User: The target is archease from Thermoprotei: MRNSEVRHCGGFRFLEHMSDVYFEATGNSIEEVFEWAAKAMFETMTDTSKVKPLKEVIIEDEGIDLMNALYRWLEDLLIEYSANNMVFSKFKVEYVRQISNDRVVFKGRAWGEEFNPEIHEPRVEVKAVTYSLMEIGKKNNCWYARVVLDI

The starting binder is this nanobody: EVQLLESGGGEVQPGGSLRLSCAASGFTVSEKIVSWYRQAPGKQREWVSTITAGGRTKYAESVKGRFTISRDNAKNTLYLQMSSLRAEDTAVYYCATFSFSAPDDDNGNGLYWGQGTLVTVKP

Here is the predicted structure of the unmutated complex.
């Protein structure tokens, strides 16, 4: 007798917002939520299916809690976008780990290439990651996060 | 129209200090990621430092501990405080911000920047 149907928790969706971009990312773990949140952010800016995963960037950082860690994960990637002209299409978060009451450490990788407007559609510029309406939680055996991006 | 005007460069002895300024117009410096770059003679332009809208700062390994990026939001101005300067810091310094509407030229896809300010550290 099989009763082991695994619920699919991966992905993201855009939510309605008056002036900015608002999304929900879901995953089987907080690490997967970080991965899908990064995918949502770059999908906001360009068609990530056109971004070849040729160059790797490693992000290792920490926050004071889980929301701050997510914020810093996305912001560190936005820095790579802004400072190194990189767009990313593939993400892997190795860990998100609470090591004390006020420290959450994480390590992740992103793969992409230099932005080329002849290949990569310039959709919407993301100016900043925000805490506005940010949520992180667990619902129906899925981790989720909601994030507003300032555009 | 986005404009960035760098100033504060000059000659300095090794171990000396300078503060560079970048007056911004056409955008609010506290609302976007803004960065410093430099280009030494005969070399490619390289990233130096970044400050985010949230106020976080990052530095290239070669300048970490010696340079400090900051901003004055009332003046819409970005700063780079440089100390313990070395000969290899000699370069034209640029501030920059990314935008899809920036000119697509040899200076880098998606970046606005100004004319730069020359820093010369004597040998």
């Amino acid at each position: 007798m099989r009763n082991s149907e695994v619920r699919h928790c991966g992905g993201f969706r855009f939510l309605e917002h008056m002036s900015d971009v608002y999304f929900e990312a879901t995953g089987n773990s907080i690490e997967e939520v970080f991965e899908w949140a990064a995918k949502a952010m770059f999908e906001t800016m360009t068609d990530t299916s056109k971004v070849k995963p040729l160059k790797e960037v490693i992000i290792e950082d920490e926050g004071i809690d889980l929301m701050n860690a997510l914020y810093r994960w996305l912001e560190d990637l936005l820095i790579e976008y802004s400072a190194n002209n990189m767009v990313f299409s593939k993400f892997k978060v190795e860990y998100v780990r609470q090591i004390s009451n006020d420290r959450v450490v994480f390590k992740g990788r992103a793969w992409g290439e230099e932005f080329n407007p002849e290949i990569h559609e310039p959709r919407v510029e993301v100016k900043a990651v925000t805490y506005s309406l940010m949520e992180i939680g667990k619902k129906n055996n899925c981790w989720y996060a909601r994030v507003v991006l300032d555009i | 129209e986005v404009q960035l005007l760098e100033s504060g460069g000059g000659e300095v002895q090794p171990g000396g200090s300078l503060r560079l300024s970048c007056a911004a117009s056409g955008f609010t410096v506290s609302e976007k990621i803004v960065s410093w770059y430099r280009q030494a003679p005969g070399k490619q332009r390289e990233w130096v430092s970044t400050i985010t809208a949230g106020g976080r700062t990052k530095y290239a390994e070669s300048v970490k501990g010696r340079f400090t990026i900051s901003r004055d939001n009332a003046k819409n101005t970005l700063y780079l405080q440089m100390s313990s300067l070395r000969a290899e810091d000699t370069a034209v310094y640029y501030c920059a911000t990314f935008s899809f509407s920036a000119p697509d030229d040899d200076n880098g896809n998606g970046l606005y920047w100004g004319q730069g300010t020359l820093v010369t550290v004597k040998p």

Where does it sit?

Model: It lies across the target's helical face around E75 to A83 and reaches a neighbouring patch lined by M45, Y81, F115, P122 and E125. Binder I33, T50 and T52 rest on target I79, binder R56 and K58 pair with acidic side chains, and F100 of CDR3 occupies the patch. Numbering runs sequentially along each chain, with no antibody scheme. All structures and binding changes here are computed by a model rather than measured.

User: Each round edits the best design so far, the parent. Is S99Y something I'd regret ordering?

Model: Probably; predicted binding gets worse. S99 in CDR3 hydrogen-bonds to target E125, which the tyrosine only grazes. Binder F100 also loses its backbone bond to E125, and binder Y37 and T50 lose packing on the helix. The ring may be hard to accommodate without disturbing its neighbours.

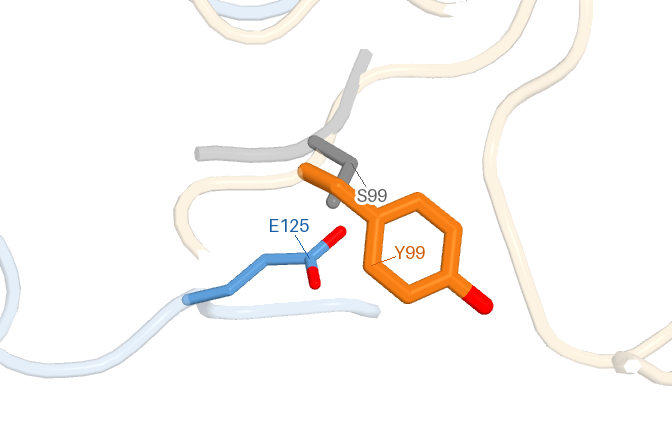
S99Y beside target E125, with the old side chain in gray, the new one in orange and the target in blue. Each close-up shows one of several predicted models, with close polar atoms joined by dashes; the text counts only contacts that most of the models share.

User: Is G54V/D104F a poorer binder than the parent?

Model: No, it is predicted to be about equivalent. In CDR2, G54 brushes target Y71, and valine brushes both Y71 and E75. In CDR3, D104 has no lasting contact, whereas phenylalanine lies against target F115 and P117. The added packing brings no net benefit, so neither edit is kept.

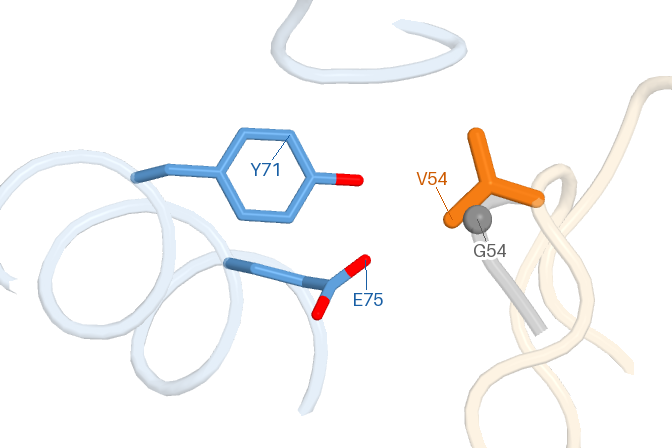
G54V near target Y71 and E75.

User: Predict the effect of K58I on complex formation.

Model: Complex formation is predicted to be disfavoured. K58 in CDR2 leans on target I79 and forms a salt bridge with target D76. Isoleucine keeps only the nonpolar contact. Other contacts come and go, but the missing positive charge is the likeliest cause.

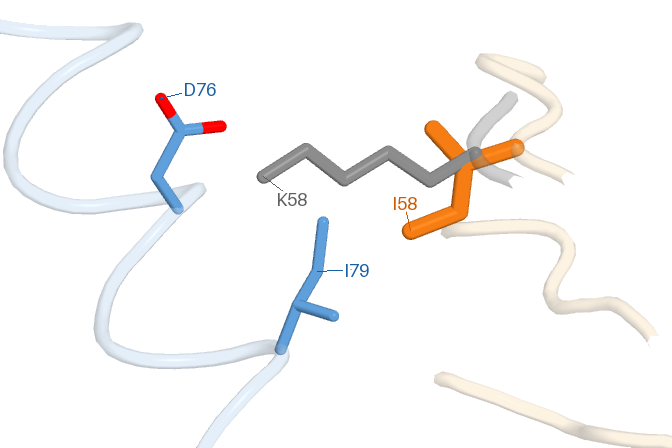
K58I with target D76 and I79.

User: Should S99D be avoided?

Model: Yes, predicted binding drops steeply. A hydroxyl that bonds to target E125 becomes a negative charge beside that glutamate, and binder F100 loses its backbone bond to it. Repulsion plausibly explains why this costs more than tyrosine.

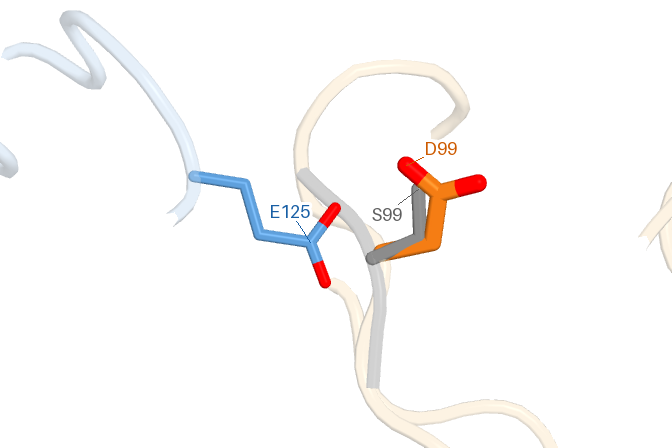
S99D next to target E125.

User: Rate R56Q/S99P: helps, hurts, or neutral?

Model: It hurts badly in the model. In the parent, R56 of CDR2 forms salt bridges with target D61, E75 and D76, while binder S99 bonds to target E125. Glutamine lacks the charge, and proline has neither a hydroxyl nor a backbone NH. The variant cannot be placed reliably, so its contacts are unknown, and either edit could be responsible.

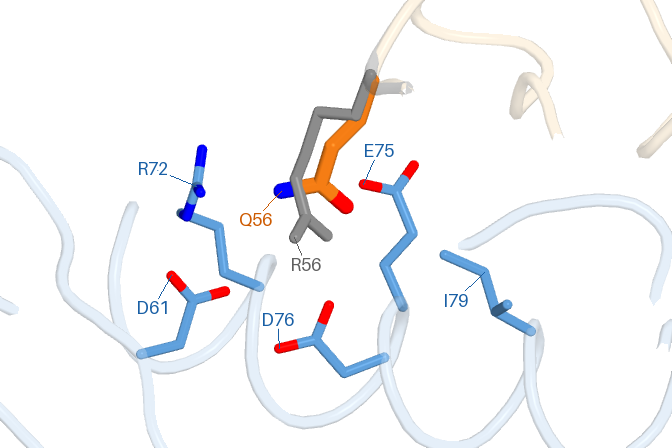
R56Q overlaid on the parent's pose, with target D61, R72, E75, D76 and I79.

User: Say whether S35K hurts or helps binding.

Model: It is predicted to hurt a great deal. S35 in CDR1 makes only glancing contact with target A83, and with lysine no dependable binding arrangement emerges. A long, charged side chain probably finds neither room nor a partner there.

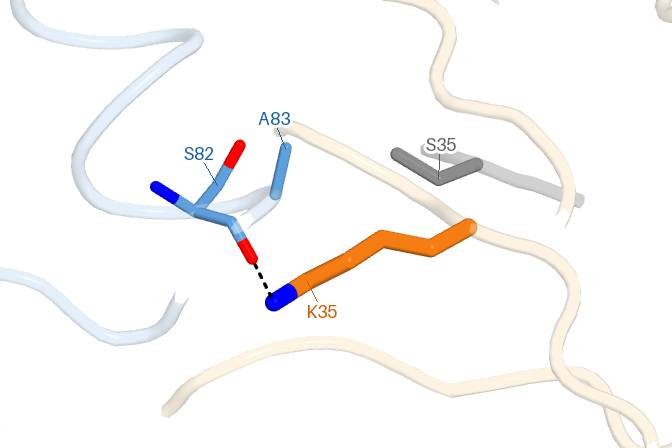
S35K with target S82 and A83.

User: Would I regret ordering F98S/S99H?

Model: Not really; computed binding is about unchanged, and the parent stays. F98 in CDR3 contacts target Y81, S82 and F115. Serine gives up F115 but hydrogen-bonds to target E125, which binder H99 now engages through its backbone. These polar contacts may offset the lost ring.

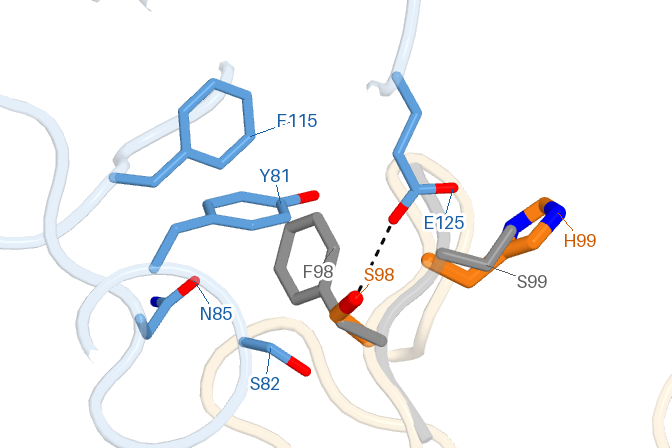
F98S/S99H among target Y81, S82, N85, F115 and E125.

User: Does F100W make a poorer binder than the parent?

Model: Yes, a poorer one by prediction. Like phenylalanine, tryptophan sits against target M45, Y81, F115, P122 and E125 and keeps the backbone bond to E125, but it loses contact with target V124. The larger double ring may match the patch less well.

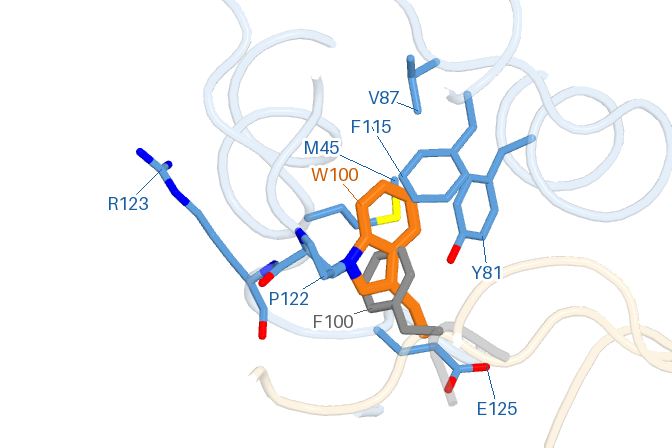
F100W with target residues including M45, Y81, F115, P122 and E125.

User: What does P103Y do to complex formation?

Model: Complex formation is predicted to be favoured, and this variant becomes the parent. P103 in CDR3 has no consistent contact, while tyrosine rests on target F115 and P117 and hydrogen-bonds to target N85. An aromatic ring suits those nonpolar surfaces. The gain apparently outweighs the packing lost between binder Y37 and target A83, and between binder F100 and target M45.

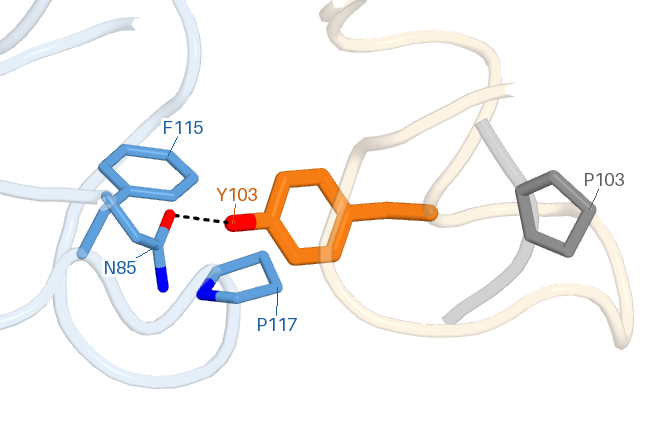
P103Y with target N85, F115 and P117.

User: Should I steer clear of F100L?

Model: Yes, modelled binding falls. Leucine still reaches most of the patch and picks up target M45, but loses target V124 and the backbone bond to E125. Binder Y103 also loses its bond to target N85. A flat six-membered ring seems to seat this loop better than a branched side chain.

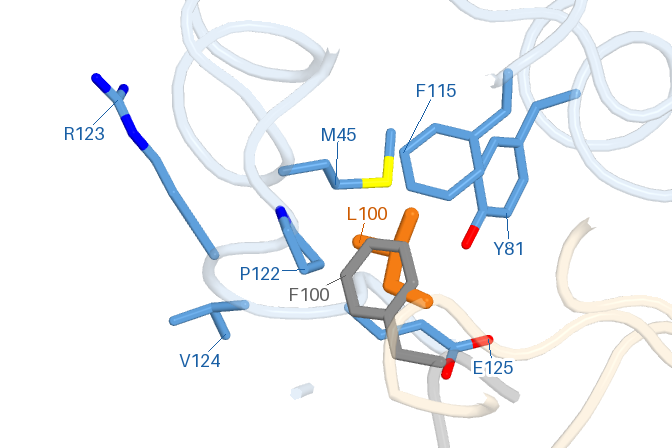
F100L with target residues including M45, Y81, F115, V124 and E125.

User: How would you rate T50V/R56E?

Model: It is expected to hurt severely. T50 in CDR2 rests on target I79, and valine is similar in size. R56E, however, puts a negative charge where arginine pairs with target D61, E75 and D76. Repulsion is the natural suspect, though the edits are not separated and the model gives no trustworthy placement from which to read new contacts.

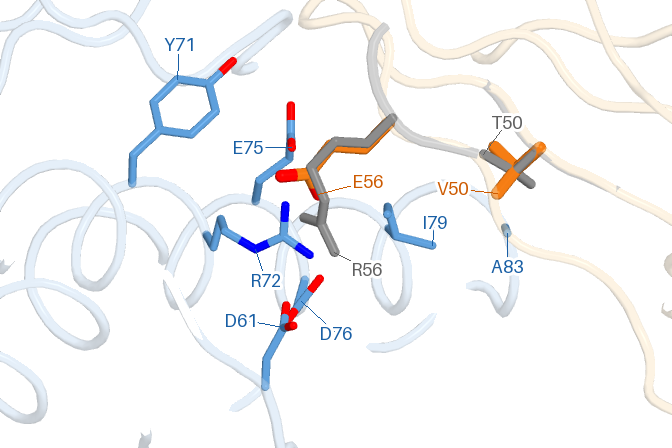
T50V/R56E overlaid on the parent's pose, with target residues including D61, E75, D76 and I79.

User: Does S99R hurt or help?

Model: It hurts predicted binding. In this parent S99 only skims target E125, and arginine does the same, forming no salt bridge despite its charge. Binder Y103 meanwhile loses its bond to target N85 and its contact with P117, suggesting that the long side chain unsettles CDR3.

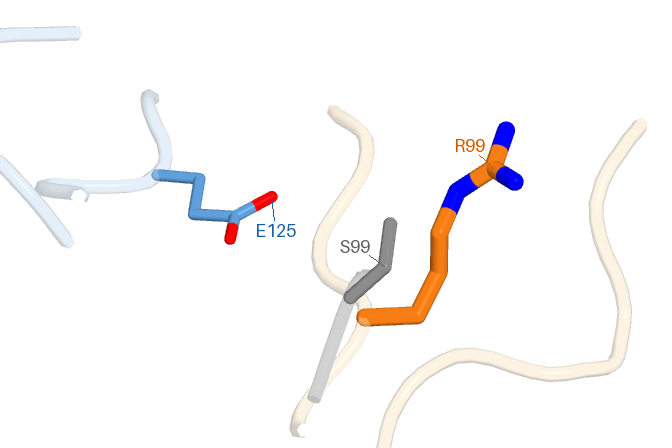
S99R beside target E125.

User: Is F100Y an order I'd regret?

Model: No, it improves predicted binding and joins P103Y in the parent. The ring keeps its contacts with target Y81, F115, P122, V124 and E125, and the backbone bond to E125 holds. New hydrogen bonds reach target Y81 and the backbone of M45, so the hydroxyl appears to add polar partners without spoiling the fit. The backbone of binder N109 also gains a bond to target N85.

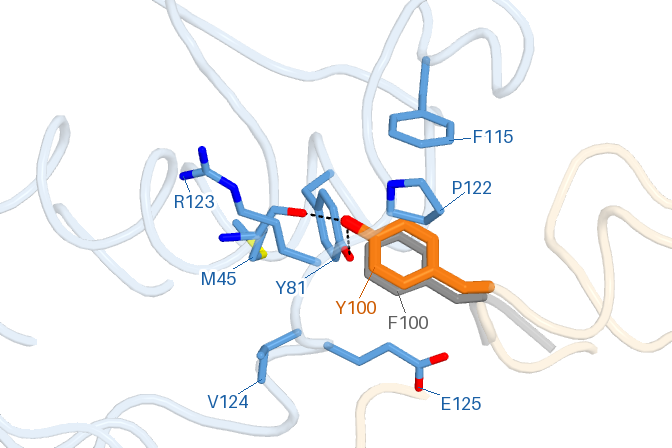
F100Y with target residues including M45, Y81, F115, P122 and E125.

User: Is S99R/S101T a poorer binder than that parent?

Model: Yes, it is predicted to be far poorer. Binder S99 bonds to target E125 in this parent. Arginine reaches target Y81, S82 and N85 and holds E125 through its backbone, while threonine loses binder S101's faint contact with E125. The whole nanobody shifts: despite new contacts elsewhere, its I33 leaves target I79 and S82, and its Y37 loses the bond to target A83. The new contacts seem a poor trade for the original hold on the helix.

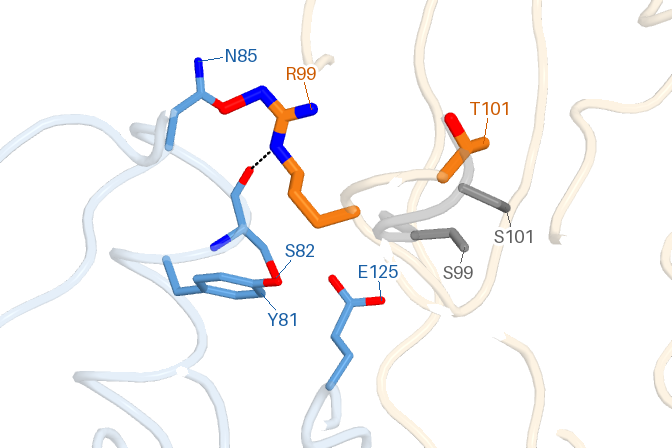
S99R/S101T with target Y81, S82, N85 and E125.

User: Predict how A53P affects complex formation.

Model: It is predicted to leave complex formation essentially unaffected. A53 in CDR2 scarcely meets target A128, and proline settles against it. That small contact brings no clear advantage, so the edit is not carried forward.

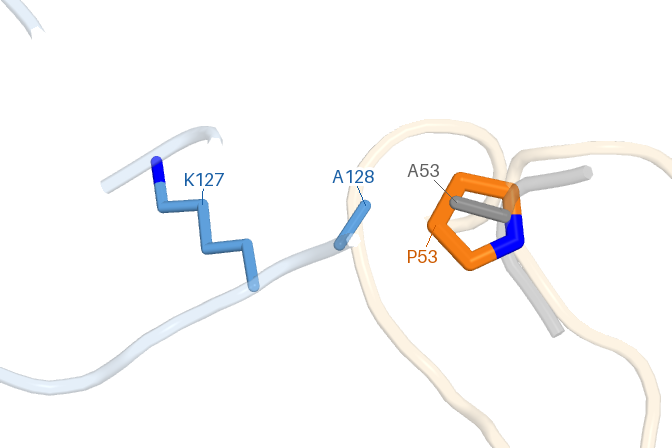
A53P near target K127 and A128.

User: Should F98L/Y103P be avoided?

Model: Yes, computed binding drops sharply. Leucine keeps binder F98's contact with target Y81 but loses S82, proline gives up binder Y103's packing on target F115 and P117, and binder R56 loses packing on target E75. Undoing P103Y probably contributes, given its earlier benefit alone, but the share due to F98L is unknown.

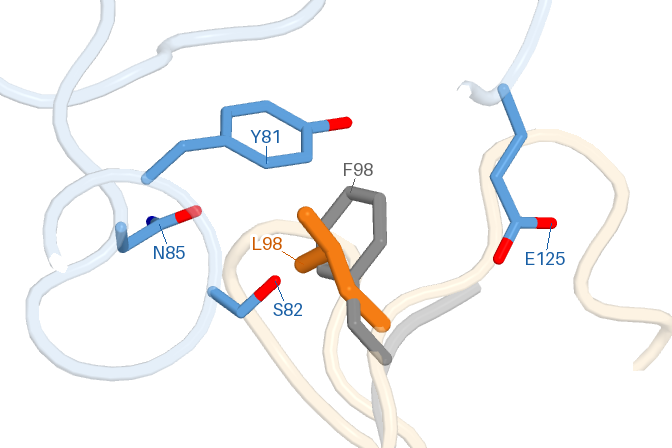
F98L with target Y81, S82, N85 and E125.

User: Rate G54A: helpful, harmful, or neutral?

Model: Harmful, according to the prediction. Glycine and alanine both just brush target Y71 and E75, and binder N109 loses its backbone bond to target N85. The local contacts don't explain the result, especially as valine is tolerated here alongside D104F.

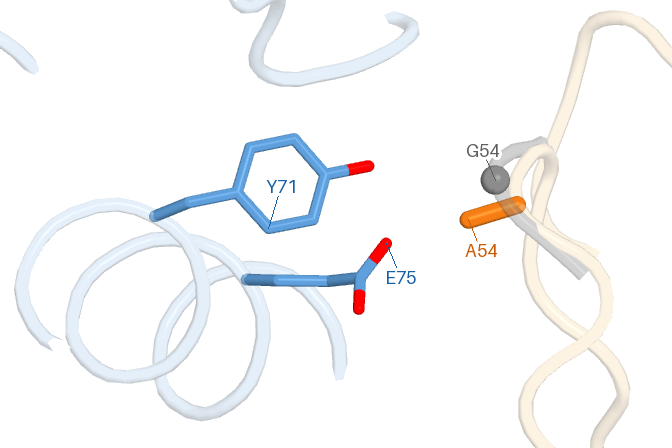
G54A near target Y71 and E75.

User: Say whether F98Y/L111F hurts or helps.

Model: It helps predicted binding, and both edits are kept. Binder Y98 retains the contacts with target Y81 and S82 and adds N85. Further along CDR3, L111 only grazes target S82 and N85, whereas phenylalanine rests against A83 and N85. Fuller packing around the end of the helix seems to outweigh the lost hydrogen bond from binder Y100 to target Y81, though neither edit can be credited alone.

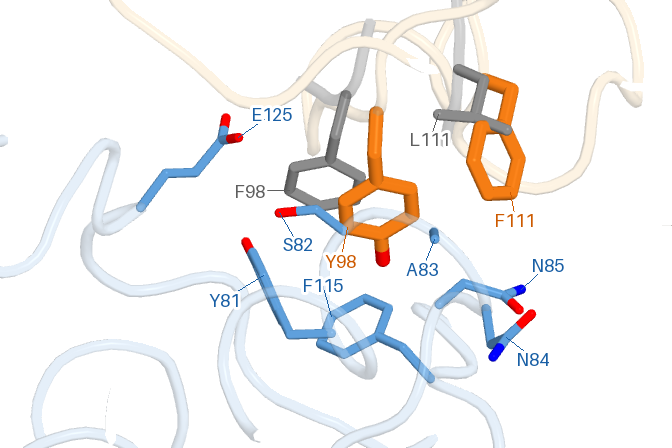
F98Y/L111F with target residues including Y81, S82, A83 and N85.

User: Which design comes out best overall?

Model: The one carrying F98Y/F100Y/P103Y/L111F. It is predicted to bind far better than the starting nanobody, and its interface is modelled with confidence.

Its sequence is: EVQLLESGGGEVQPGGSLRLSCAASGFTVSEKIVSWYRQAPGKQREWVSTITAGGRTKYAESVKGRFTISRDNAKNTLYLQMSSLRAEDTAVYYCATYSYSAYDDDNGNGFYWGQGTLVTVKP

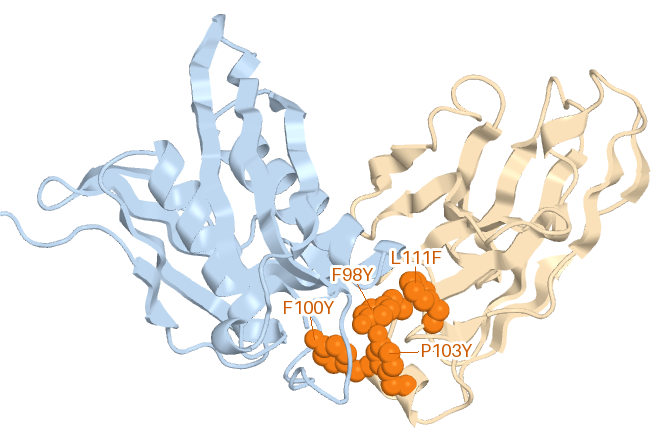
The whole final complex, with the target in pale blue, the binder in pale orange and side chains that differ from the start as orange spheres.

User: What does this target want from a binder?

Model: The predictions favour positive charge at binder 56 and 58, facing target D61, E75 and D76. They also favour preserving the hold on the helix, with binder I33, T50 and T52 around target I79 and framework Y37 bonded to the backbone of target A83.

The predicted gains come from aromatic residues in CDR3. At binder 100, tyrosine does better than phenylalanine, while tryptophan and leucine do worse. Tyrosine at 103 covers target F115 and P117, and binder Y98 and F111 together cover the end of the helix and target N85. Serine, next to target E125, remains the safest choice at 99, although histidine is tolerated alongside F98S.

The predictions argue against aspartate, tyrosine or arginine at binder 99, lysine at 35, alanine at 54, and variants that remove or reverse the positive charges of CDR2. Added contacts appear most useful when the nanobody keeps its seat on the helix.